# Antibody Fv variants against methylated-DNA--protein-cysteine methyltransferase

The target, methylated-DNA--protein-cysteine methyltransferase: MSNSSQHKEAIYLALMTIPAGKVVTYGELARLAGLPGAARLAGTLMAGLSENTALPWHRVINAQGRISLPENSPARNMQQTRLEAEGVIFERGKINLRIYSYNAEPTRSNTHKK

The starting Fv, numbered sequentially along each chain: VH: QVQLQESGPGLVKPSETLSLTCTVSGFSVNNALWHWVRQAPGKGLEWLGVILGDQVSSHNTPFTSRLTISVDTSKNQFSLKLSSVTAADTAVYYCAREDYDYLDHWGQGTLVTVSS VL: EIVLTQSPDFQSVTPKEKVTITCRASQSVDSNLHWYQQKPDQSPKLLIKHASTLVSGIPSRFSGSGSGTDFTLTINSLEAEDAATYYCQQKFSGKSTFGQGTKLEIK

A model of the two together, with the target as the first chain:
């Protein structure tokens, strides 16, 4: 359920900034929106998008670098096909987040955690 | 089929507000990204801004203080208001729909002349 | 702001020739670069999306290539109806810009 219109708008604006060939996790999308810790809200909003949306929901994946949708679902296949058409490579169902993550401003703490 | 058509006054006086409407058919205005682009006579295309359904908008930086983009869900329309116009704002104005970063449907364009 | 610079600004061309138009971005846009054709008194028409993907219904003589900052639109065997102005467009970081345009005229 949408929590507030300001949070929804912030997440949609952040989604609009993600370019072709890059991905974000649900948590990263929430952080880009100024809502750190709101990964579940980001997921709910992605699931609620209309079938005909032009918003790039396919560029949002889980924290493990995988598509969250059920295996063999049409929507999962569509998401993977769109990402592959944009140049994203899957290896054993996983996207290498070091290569494909859209990170406008990597922090030193994130860099040192690895 | 998705179709877009611009409408509004063809003549606007300097210092006044230019106001245009794009009527969308074949698609819900709340479910896509909608753009305004203009073209001064003999010149190239200039992006003005985009609106996400009836929710948020982003503008080309020079226009941030003068430009408003809005949606009327009940009429399935989105609109442009450009305040404090000068002769430099004389152009053909296009509305367009975005499909994943590119503009796949365009209106026919409408000429707006700014003149005393 | 990402600036797109096209070359040439203008070219007089002969039918059946190969024509190449370039677009250079001031910073990388990966493959998020699109090409449009605009004939006189008409709206722009999408030709190529994401650098190299030909839009359905566009003749196969049109192709696109490049990534990062340097992009090319190629017309392999020019037809008379290809006389038009061509624009590149990017959308990166939620904002969009167009190149200044390349006008092709038939000799």
């Amino acid at each position: 359920m949408s929590n507030s219109s300001q949070h929804k708008e912030a997440i949609y604006l952040a989604l609009m900034t993600i370019p072709a060939g890059k991905v974000v996790t649900y948590g990263e999308l929430a952080r880009l929106a100024g809502l750190p810790g709101a990964a579940r809200l980001a997921g709910t909003l992605m699931a609620g998008l209309s079938e005909n949306t032009a918003l790039p929901w396919h560029r949002v994946i889980n924290a493990q670098g995988r598509i969250s949708l059920p295996e063999n679902s049409p929507a999962r296949n569509m998401q993977q096909t769109r990402l592959e058409a944009e140049g994203v490579i899957f290896e054993r169902g996983k996207i290498n987040l070091r290569i494909y993550s859209y990170n406008a401003e990597p922090t030193r703490s994130n860099t040192h955690k690895k | 089929q998705v179709q877009l058509q611009e409408s509004g006054p063809g003549l606007v006086k300097p210092s006044e507000t230019l106001s245009l409407t794009c009527t969308v058919s074949g698609f819900s205005v709340n479910n896509a990204l909608w753009h305004w682009v203009r073209q001064a006579p003999g010149k190239g295309l200039e992006w003005l801004g985009v609106i996400l359904g009836d929710q948020v908008s982003s503008h080309n930086t020079p226009f941030t203080s003068r430009l408003t983009i809005s949606v009327d869900t009940s009429k399935n329309q989105f609109s442009l208001k450009l305040s404090s116009v000068t002769a430099a704002d004389t152009a053909v104005y296009y509305c367009a729909r975005e499909d994943y970063d590119y503009l796949d449907h365009w209106g026919q364009g409408t000429l707006v002349t700014v003149s005393s | 702001e990402i600036v797109l610079t096209q070359s040439p600004d203008f070219q007089s061309v002969t039918p059946k020739e190969k024509v190449t138009i370039t677009c250079r971005a001031s910073q990388s846009v990966d493959s998020n670069l699109h090409w449009y054709q605009q004939k006189p008194d008409q709206s722009p028409k999408l030709l190529i999306k994401h650098a190299s993907t030909l839009v359905s219904g566009i003749p196969s003589r049109f192709s696109g290539s490049g990534s990062g900052t340097d992009f090319t639109l190629t017309i392999n065997s020019l037809e008379a109806e290809d006389a038009a102005t061509y624009y590149c467009q990017q959308k990166f970081s939620g904002k969009s810009t167009f190149g200044q345009g390349t006008k092709l005229e038939i000799k």

Every structure and binding outcome here was computed, not measured.

## Light-chain H50S/F92T

In the starting design, light-chain His50 grazed target Ala20, and light-chain Phe92 rested against target Pro19. For this binder, H50S/F92T was predicted to hinder binding severely. The mutant could not be placed reliably on the target. Replacing both rings with small polar groups may have left too little surface against that target loop.

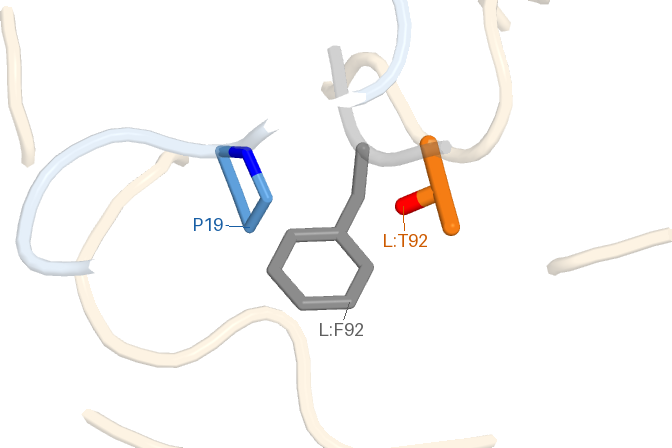
Light-chain F92T beside target Pro19, with the old side chain gray, the new one orange and the target blue. Throughout, dashed lines are the polar contacts of just the one model drawn; the description keeps to bonds found in a majority of the models.

## Heavy-chain L33I / light-chain D30G

Heavy-chain Leu33 lay against target Met16, while light-chain Asp30 just reached target Lys22. In the prediction, L33I/D30G greatly underperformed the current lead, still the starting design. No dependable complex emerged. Isoleucine's branch near the backbone may have fitted poorly, or glycine may have sacrificed an attraction to the lysine.

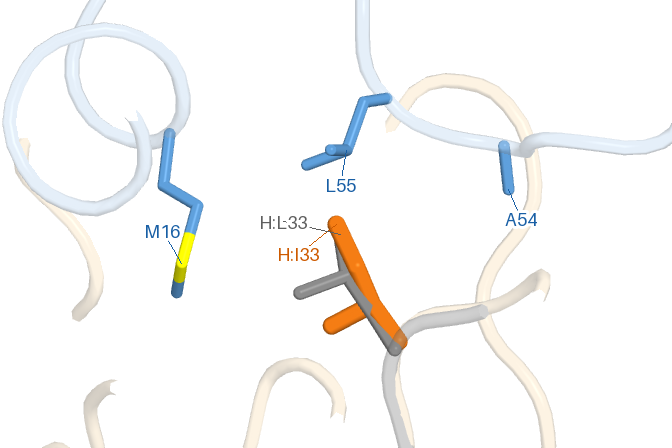
Heavy-chain L33I, laid onto the earlier design's pose, with target Met16, Ala54 and Leu55.

## Heavy-chain F27L / light-chain S93Y

Heavy-chain Phe27 brushed target Asn52, and light-chain Ser93 hydrogen-bonded to target Tyr102. Against the current lead, F27L/S93Y likely lost on predicted binding. Its position on the target was uncertain. Tyrosine may have been too bulky for the serine's site, although the heavy-chain mutation could also have contributed.

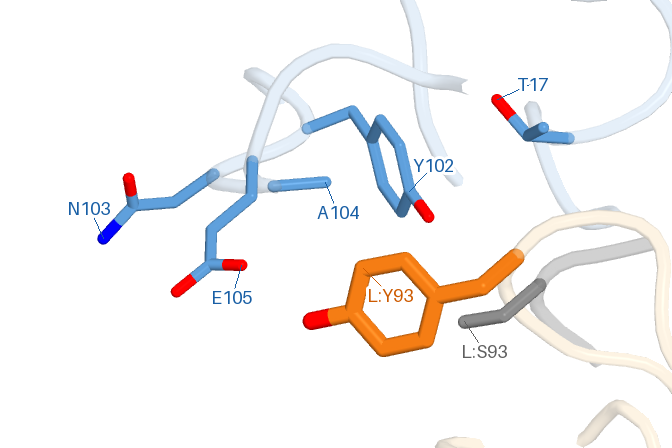
Light-chain S93Y near target Thr17, Tyr102 and Ala104.

## Heavy-chain D101S / light-chain S93D

Heavy-chain Asp101, in CDR-H3, formed a salt bridge with target Arg59, while light-chain Ser93 bonded to target Tyr102. D101S/S93D was expected to hinder binding greatly. The model offered no trustworthy arrangement. Serine cannot balance arginine's charge, and an aspartate added on another loop apparently did not compensate.

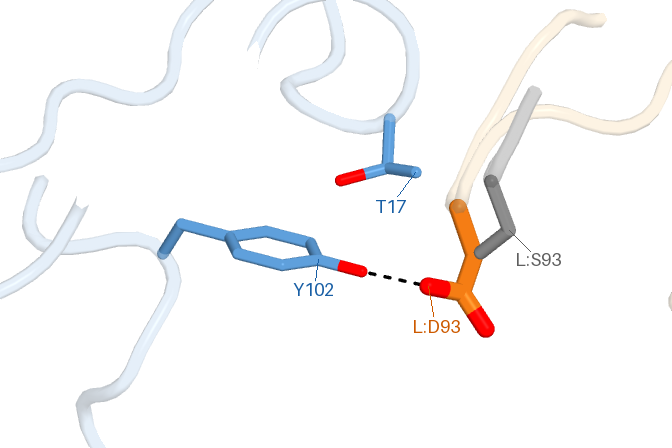
Light-chain S93D beside target Thr17 and Tyr102.

## Heavy-chain F27L/V56P

Heavy-chain Phe27 skimmed target Asn52, and heavy-chain Val56 leaned on Glu9 and Leu13 of a target helix. F27L/V56P underperformed the current lead in the computation, and its contacts could not be assigned. Proline restricts the backbone and may have distorted CDR-H2, but F27L, shared with an earlier losing mutant, was also a suspect.

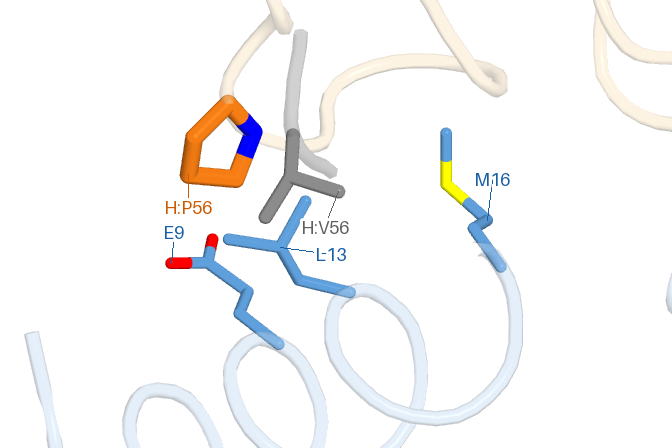
Heavy-chain V56P with target Glu9, Leu13 and Met16.

## Heavy-chain E98G/D101T

Heavy-chain Glu98 made marginal contact with target Ala54, and heavy-chain Asp101 paired with target Arg59. Against the current lead, E98G/D101T was predicted to lose heavily. No convincing binding geometry remained. Threonine could not supply the salt bridge, and glycine may also have loosened CDR-H3.

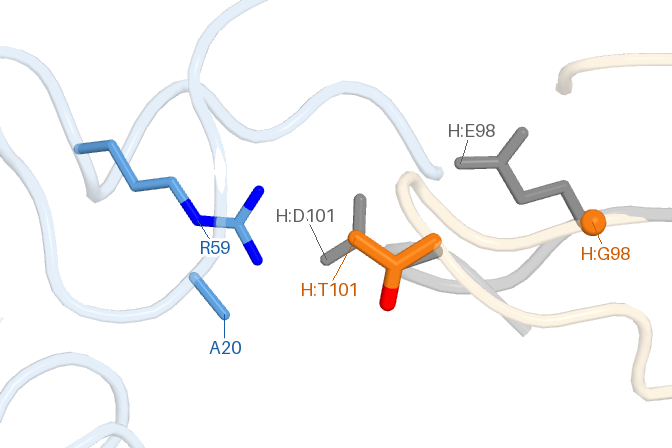
Heavy-chain E98G/D101T, laid onto the earlier design's pose, near target Ala20 and Arg59.

## Heavy-chain D101T / light-chain H50W

This mutant replaced heavy-chain Asp101, the partner of target Arg59, and light-chain His50, at the edge of target Ala20. For this binder, D101T/H50W sharply hindered modelled binding. The complex was unresolved. The missing negative charge was a plausible cause, though crowding by tryptophan could not be excluded.

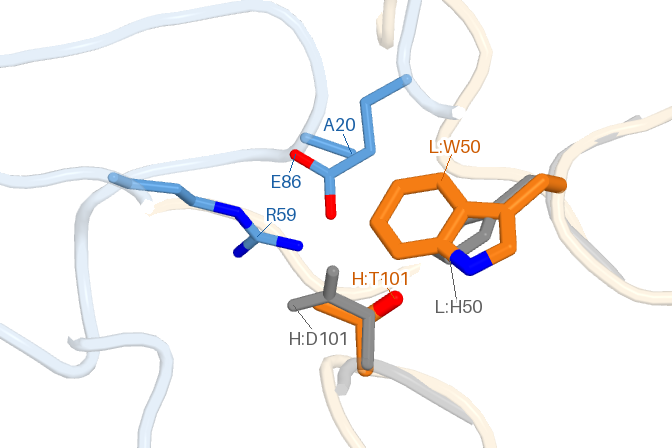
Heavy-chain D101T and light-chain H50W, laid onto the earlier design's pose, with target Ala20, Arg59 and Glu86.

## Heavy-chain S58N / light-chain S93G

Heavy-chain Ser58 had no consistent target partner, whereas light-chain Ser93 hydrogen-bonded to target Tyr102. S58N/S93G was predicted to outperform the current lead, and both mutations were carried forward.

Asn58 met target Leu13, while Gly93 only grazed target Met16, Thr17, Pro19 and Tyr102. Elsewhere, heavy-chain Asp101 gained a hydrogen bond to the target Ala20 backbone, and light-chain Asp30 formed a salt bridge with target Lys22. Heavy-chain Leu52 left target Tyr12 and Met16. The interface may have resettled in favor of these polar contacts, but neither mutation could be credited alone.

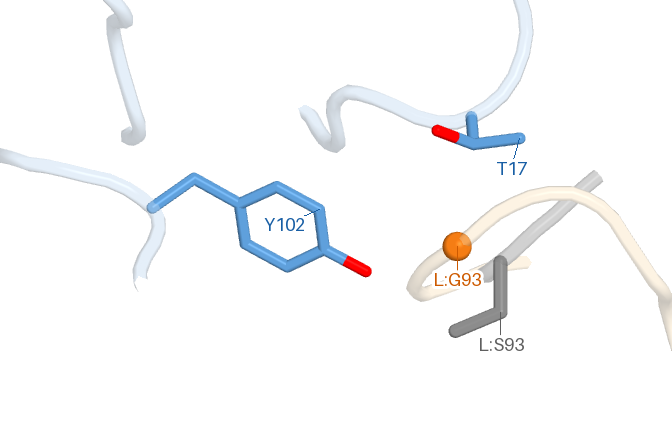
Light-chain S93G near target Thr17 and Tyr102.

## Heavy-chain D101G / light-chain F92Y

Heavy-chain Asp101 now engaged target Ala20 and Arg59, and light-chain Phe92 contacted target Pro19, Lys22 and Tyr102. D101G/F92Y likely lost to the current lead by a wide predicted margin. Its placement was unreliable. Glycine could reproduce neither interaction of the carboxylate, which seemed a likelier cause than tyrosine's added hydroxyl.

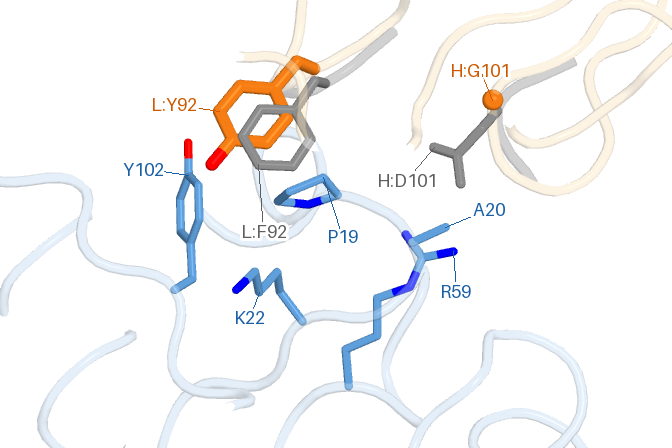
Heavy-chain D101G and light-chain F92Y among target Pro19, Ala20, Arg59 and Tyr102.

## Heavy-chain L52Y/Q55I

In CDR-H2, heavy-chain Leu52 touched target Leu55, and heavy-chain Gln55 lay against target Tyr12. L52Y/Q55I helped predicted binding, and this mutant became the current lead.

Tyr52 contacted target Tyr12 and Leu55 and hydrogen-bonded to target Thr53, while Ile55 covered target Glu9 and Tyr12. Heavy-chain Asn31 gained a backbone-to-backbone hydrogen bond with target Ala54, which heavy-chain Leu33 also reached, although heavy-chain Asn58 left target Leu13. Tyrosine's ring and hydroxyl plausibly bridged the target helix and the neighboring loop, with isoleucine adding nonpolar surface. Their contributions were not separated.

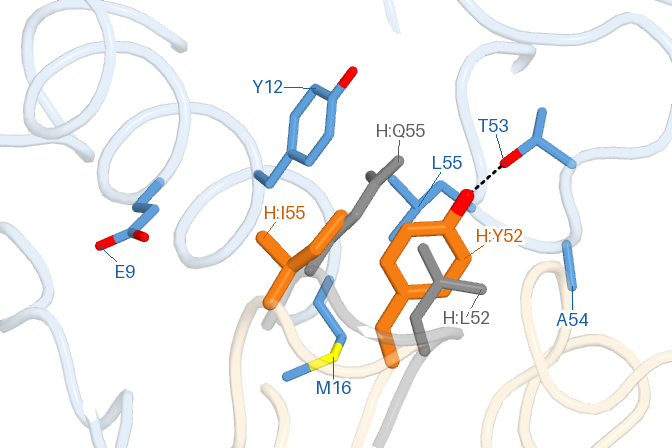
Heavy-chain L52Y/Q55I with target Glu9, Tyr12, Thr53 and Leu55.

## Heavy-chain N58F / light-chain G94N

Heavy-chain Asn58 lightly touched target Met16, and light-chain Gly94 brushed target Met16 and Thr17. N58F/G94N was computed to underperform the current lead. Phe58 spread over target Leu13, Met16 and Thr17, Asn94 met target Thr17, and light-chain Asn32 bonded to the target Ala20 backbone. These added contacts did not explain the decline.

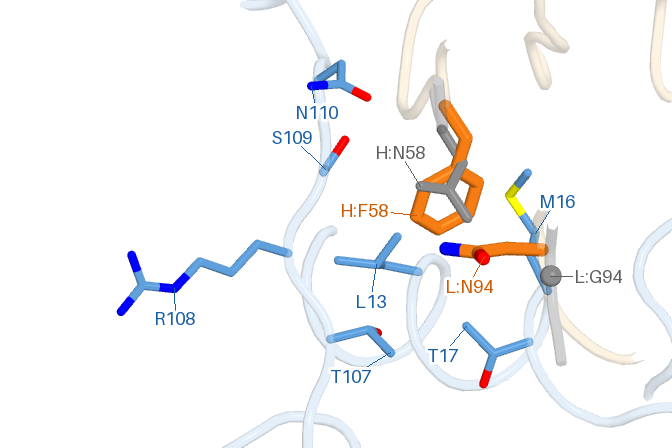
Heavy-chain N58F and light-chain G94N near target Leu13, Met16 and Thr17.

## Heavy-chain I55L / light-chain F92Y

Heavy-chain Ile55 rested on target Glu9 and Tyr12, and light-chain Phe92 on target Pro19 and Tyr102. Against the current lead, I55L/F92Y likely tied on predicted binding and was not retained. Leu55 kept only target Tyr12, while Tyr92 preserved the phenylalanine's partners. Both conservative changes may have been tolerated, or their effects may have cancelled.

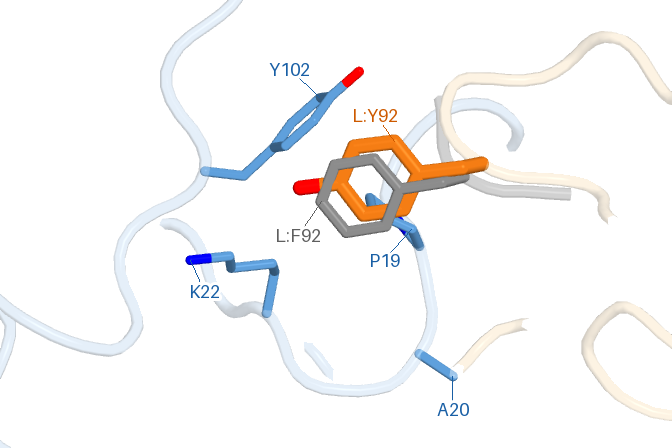
Light-chain F92Y beside target Pro19 and Tyr102.

## Heavy-chain D101S / light-chain N32S

Heavy-chain Asp101 held target Arg59 and the Ala20 backbone, while light-chain Asn32 skimmed target Pro19 and Ala20. D101S/N32S was predicted to hinder binding severely. Ser101 had no lasting contact, Ser32 only grazed target Ala20, and heavy-chain Tyr100 lost target Pro56. This suggested that the aspartate also helped position its CDR-H3 neighbor.

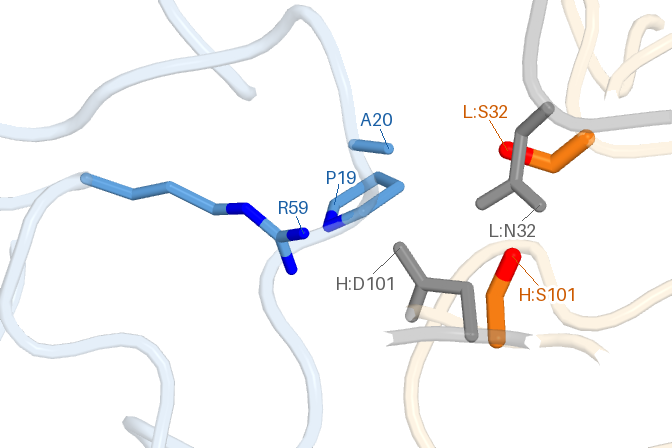
Heavy-chain D101S and light-chain N32S with target Pro19, Ala20 and Arg59.

## Heavy-chain V50Y / light-chain F92L

Heavy-chain Val50 scarcely reached target Met16, and light-chain Phe92 sat against target Pro19 and Tyr102. V50Y/F92L underperformed the current lead in the model.

Tyr50 pressed against target Met16, and Leu92 kept target Pro19 but not Tyr102. Light-chain Asn32 and His50 gained contacts with target Ala20, but heavy-chain Leu33 lost target Ala54, and heavy-chain Val56 lost target Glu9 and Tyr12. The bulky tyrosine may have displaced its neighbors, or leucine may have been a poor substitute for a ring.

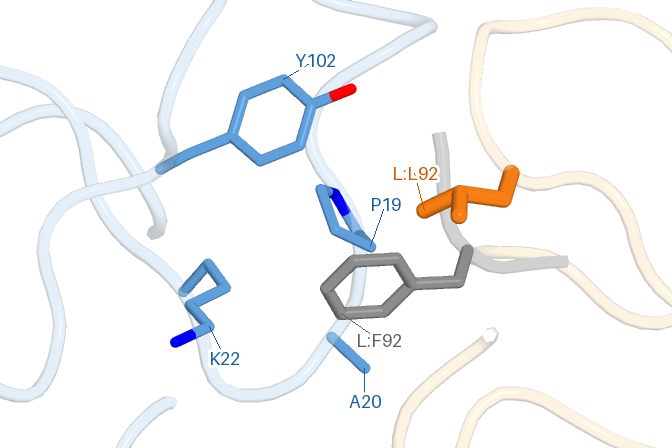
Light-chain F92L near target Pro19 and Tyr102.

## Heavy-chain A32G / light-chain F92Y

Heavy-chain Ala32 grazed target Ala54, while light-chain Phe92 contacted target Pro19 and Tyr102. Against the current lead, A32G/F92Y likely won on predicted binding, and both mutations were kept. Gly32 and Tyr92 had the same partners as before, so contacts did not explain the gain. Glycine may have relaxed CDR-H1, but the earlier tie involving F92Y included heavy-chain I55L and did not isolate either effect.

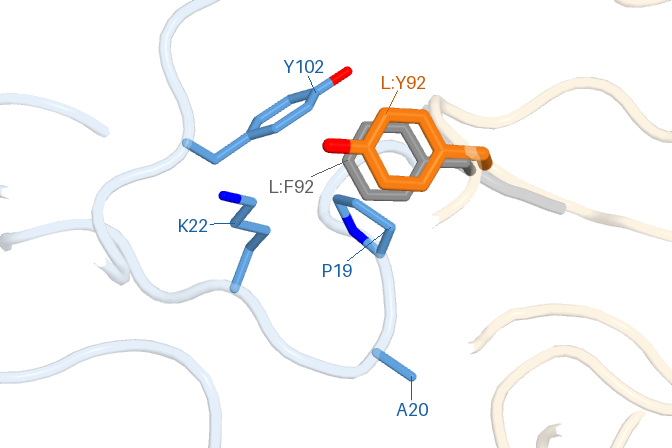
Light-chain F92Y with target Pro19, Ala20, Lys22 and Tyr102.

## Heavy-chain Y52L / light-chain G93Y

Heavy-chain Tyr52 lay against target Tyr12 and Leu55 and bonded to target Thr53. Light-chain Gly93 brushed target Thr17, Pro19 and Tyr102. For this binder, Y52L/G93Y greatly hindered computed binding.

Leu52 touched target Tyr12, Met16 and Leu55 without the hydrogen bond, and Tyr93 reached target Tyr102 and Ala104. Heavy-chain Val56 came away from target Glu9 and Tyr12. The lost hydrogen bond, the added bulk in CDR-L3, or both may have been responsible.

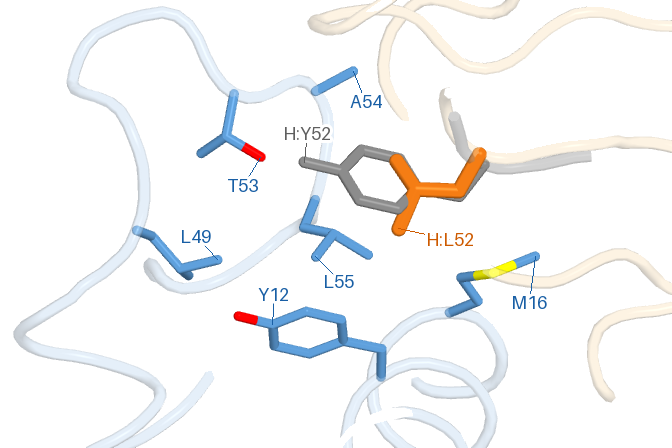
Heavy-chain Y52L among target Tyr12, Met16, Thr53 and Leu55.

## Heavy-chain N58Q/Y100R

Heavy-chain Asn58 now lacked a stable contact. Heavy-chain Tyr100 nestled among target Ala54, Pro56, His58 and Arg82, hydrogen-bonding to the last. N58Q/Y100R roughly matched the current lead in the prediction and was not adopted. Gln58 reached target Leu13, while Arg100 kept target His58 but sat near the like charge of target Arg82. A gain at one site may have offset a cost at the other.

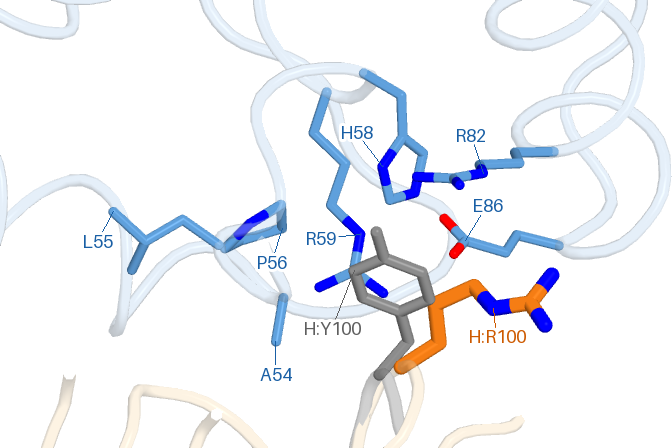
Heavy-chain Y100R near target Pro56, His58 and Arg82.

## Heavy-chain Y100F / light-chain H50V

Heavy-chain Tyr100 occupied the same site, bonded to target Arg82, and light-chain His50 rested on target Ala20. Y100F/H50V likely tied on modelled binding, leaving the current lead unchanged. Phe100 retained target Ala54, Pro56, His58 and Arg82 without the hydrogen bond, and Val50 only skimmed target Ala85 and Glu86. Neither the hydroxyl nor the histidine appeared essential here.

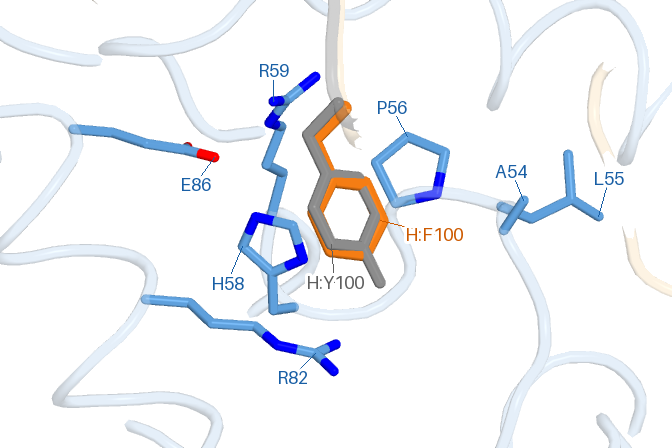
Heavy-chain Y100F with target Ala54, Pro56, His58 and Arg82.

## The final design and what the target wants

The best design combined heavy-chain A32G/L52Y/Q55I/S58N with light-chain F92Y/S93G. It was predicted to bind far better than the start, with a confidently modelled interface.

Its sequence: VH: QVQLQESGPGLVKPSETLSLTCTVSGFSVNNGLWHWVRQAPGKGLEWLGVIYGDIVSNHNTPFTSRLTISVDTSKNQFSLKLSSVTAADTAVYYCAREDYDYLDHWGQGTLVTVSS VL: EIVLTQSPDFQSVTPKEKVTITCRASQSVDSNLHWYQQKPDQSPKLLIKHASTLVSGIPSRFSGSGSGTDFTLTINSLEAEDAATYYCQQKYGGKSTFGQGTKLEIK

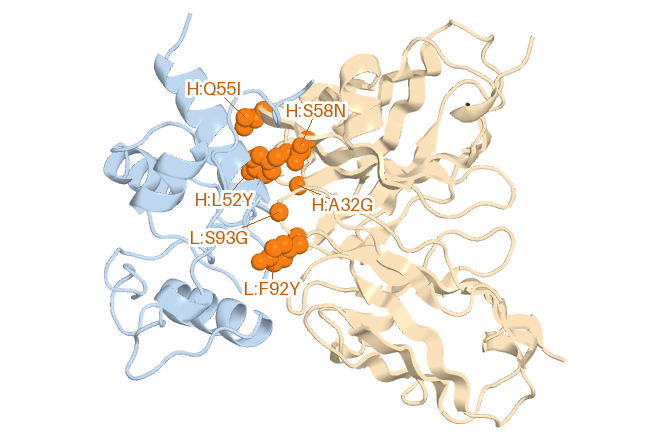
The whole final complex, with the target pale blue, the binder pale orange and side chains that differ from the start as orange spheres.

The predictions most consistently favored aspartate at heavy-chain 101, facing target Arg59 and the Ala20 backbone. Every mutant lacking it fared far worse, although each carried a second mutation. Light-chain Asp30 supplied another negative charge opposite target Lys22.

Across target Glu9, Tyr12 and Met16 and the loop around Ala54, the predictions favored a tyrosine at heavy-chain 52 that could bond to target Thr53, supported by aliphatic heavy-chain Leu33, Ile55 and Val56. Near target Pro19 and Tyr102, they favored an aromatic ring at light-chain 92 followed by glycine. Heavy-chain 100 contacted the target broadly but seemed tolerant, since mutants carrying phenylalanine or arginine tied.

The predictions argued against removing the charge at heavy-chain 101, losing the ring at light-chain 92, or placing larger residues at light-chain 93 and 94. Mutants with new rings at heavy-chain 50 or 58 also fell behind despite making fresh contacts. Because mutations always came in pairs, these preferences remained inferences about individual positions.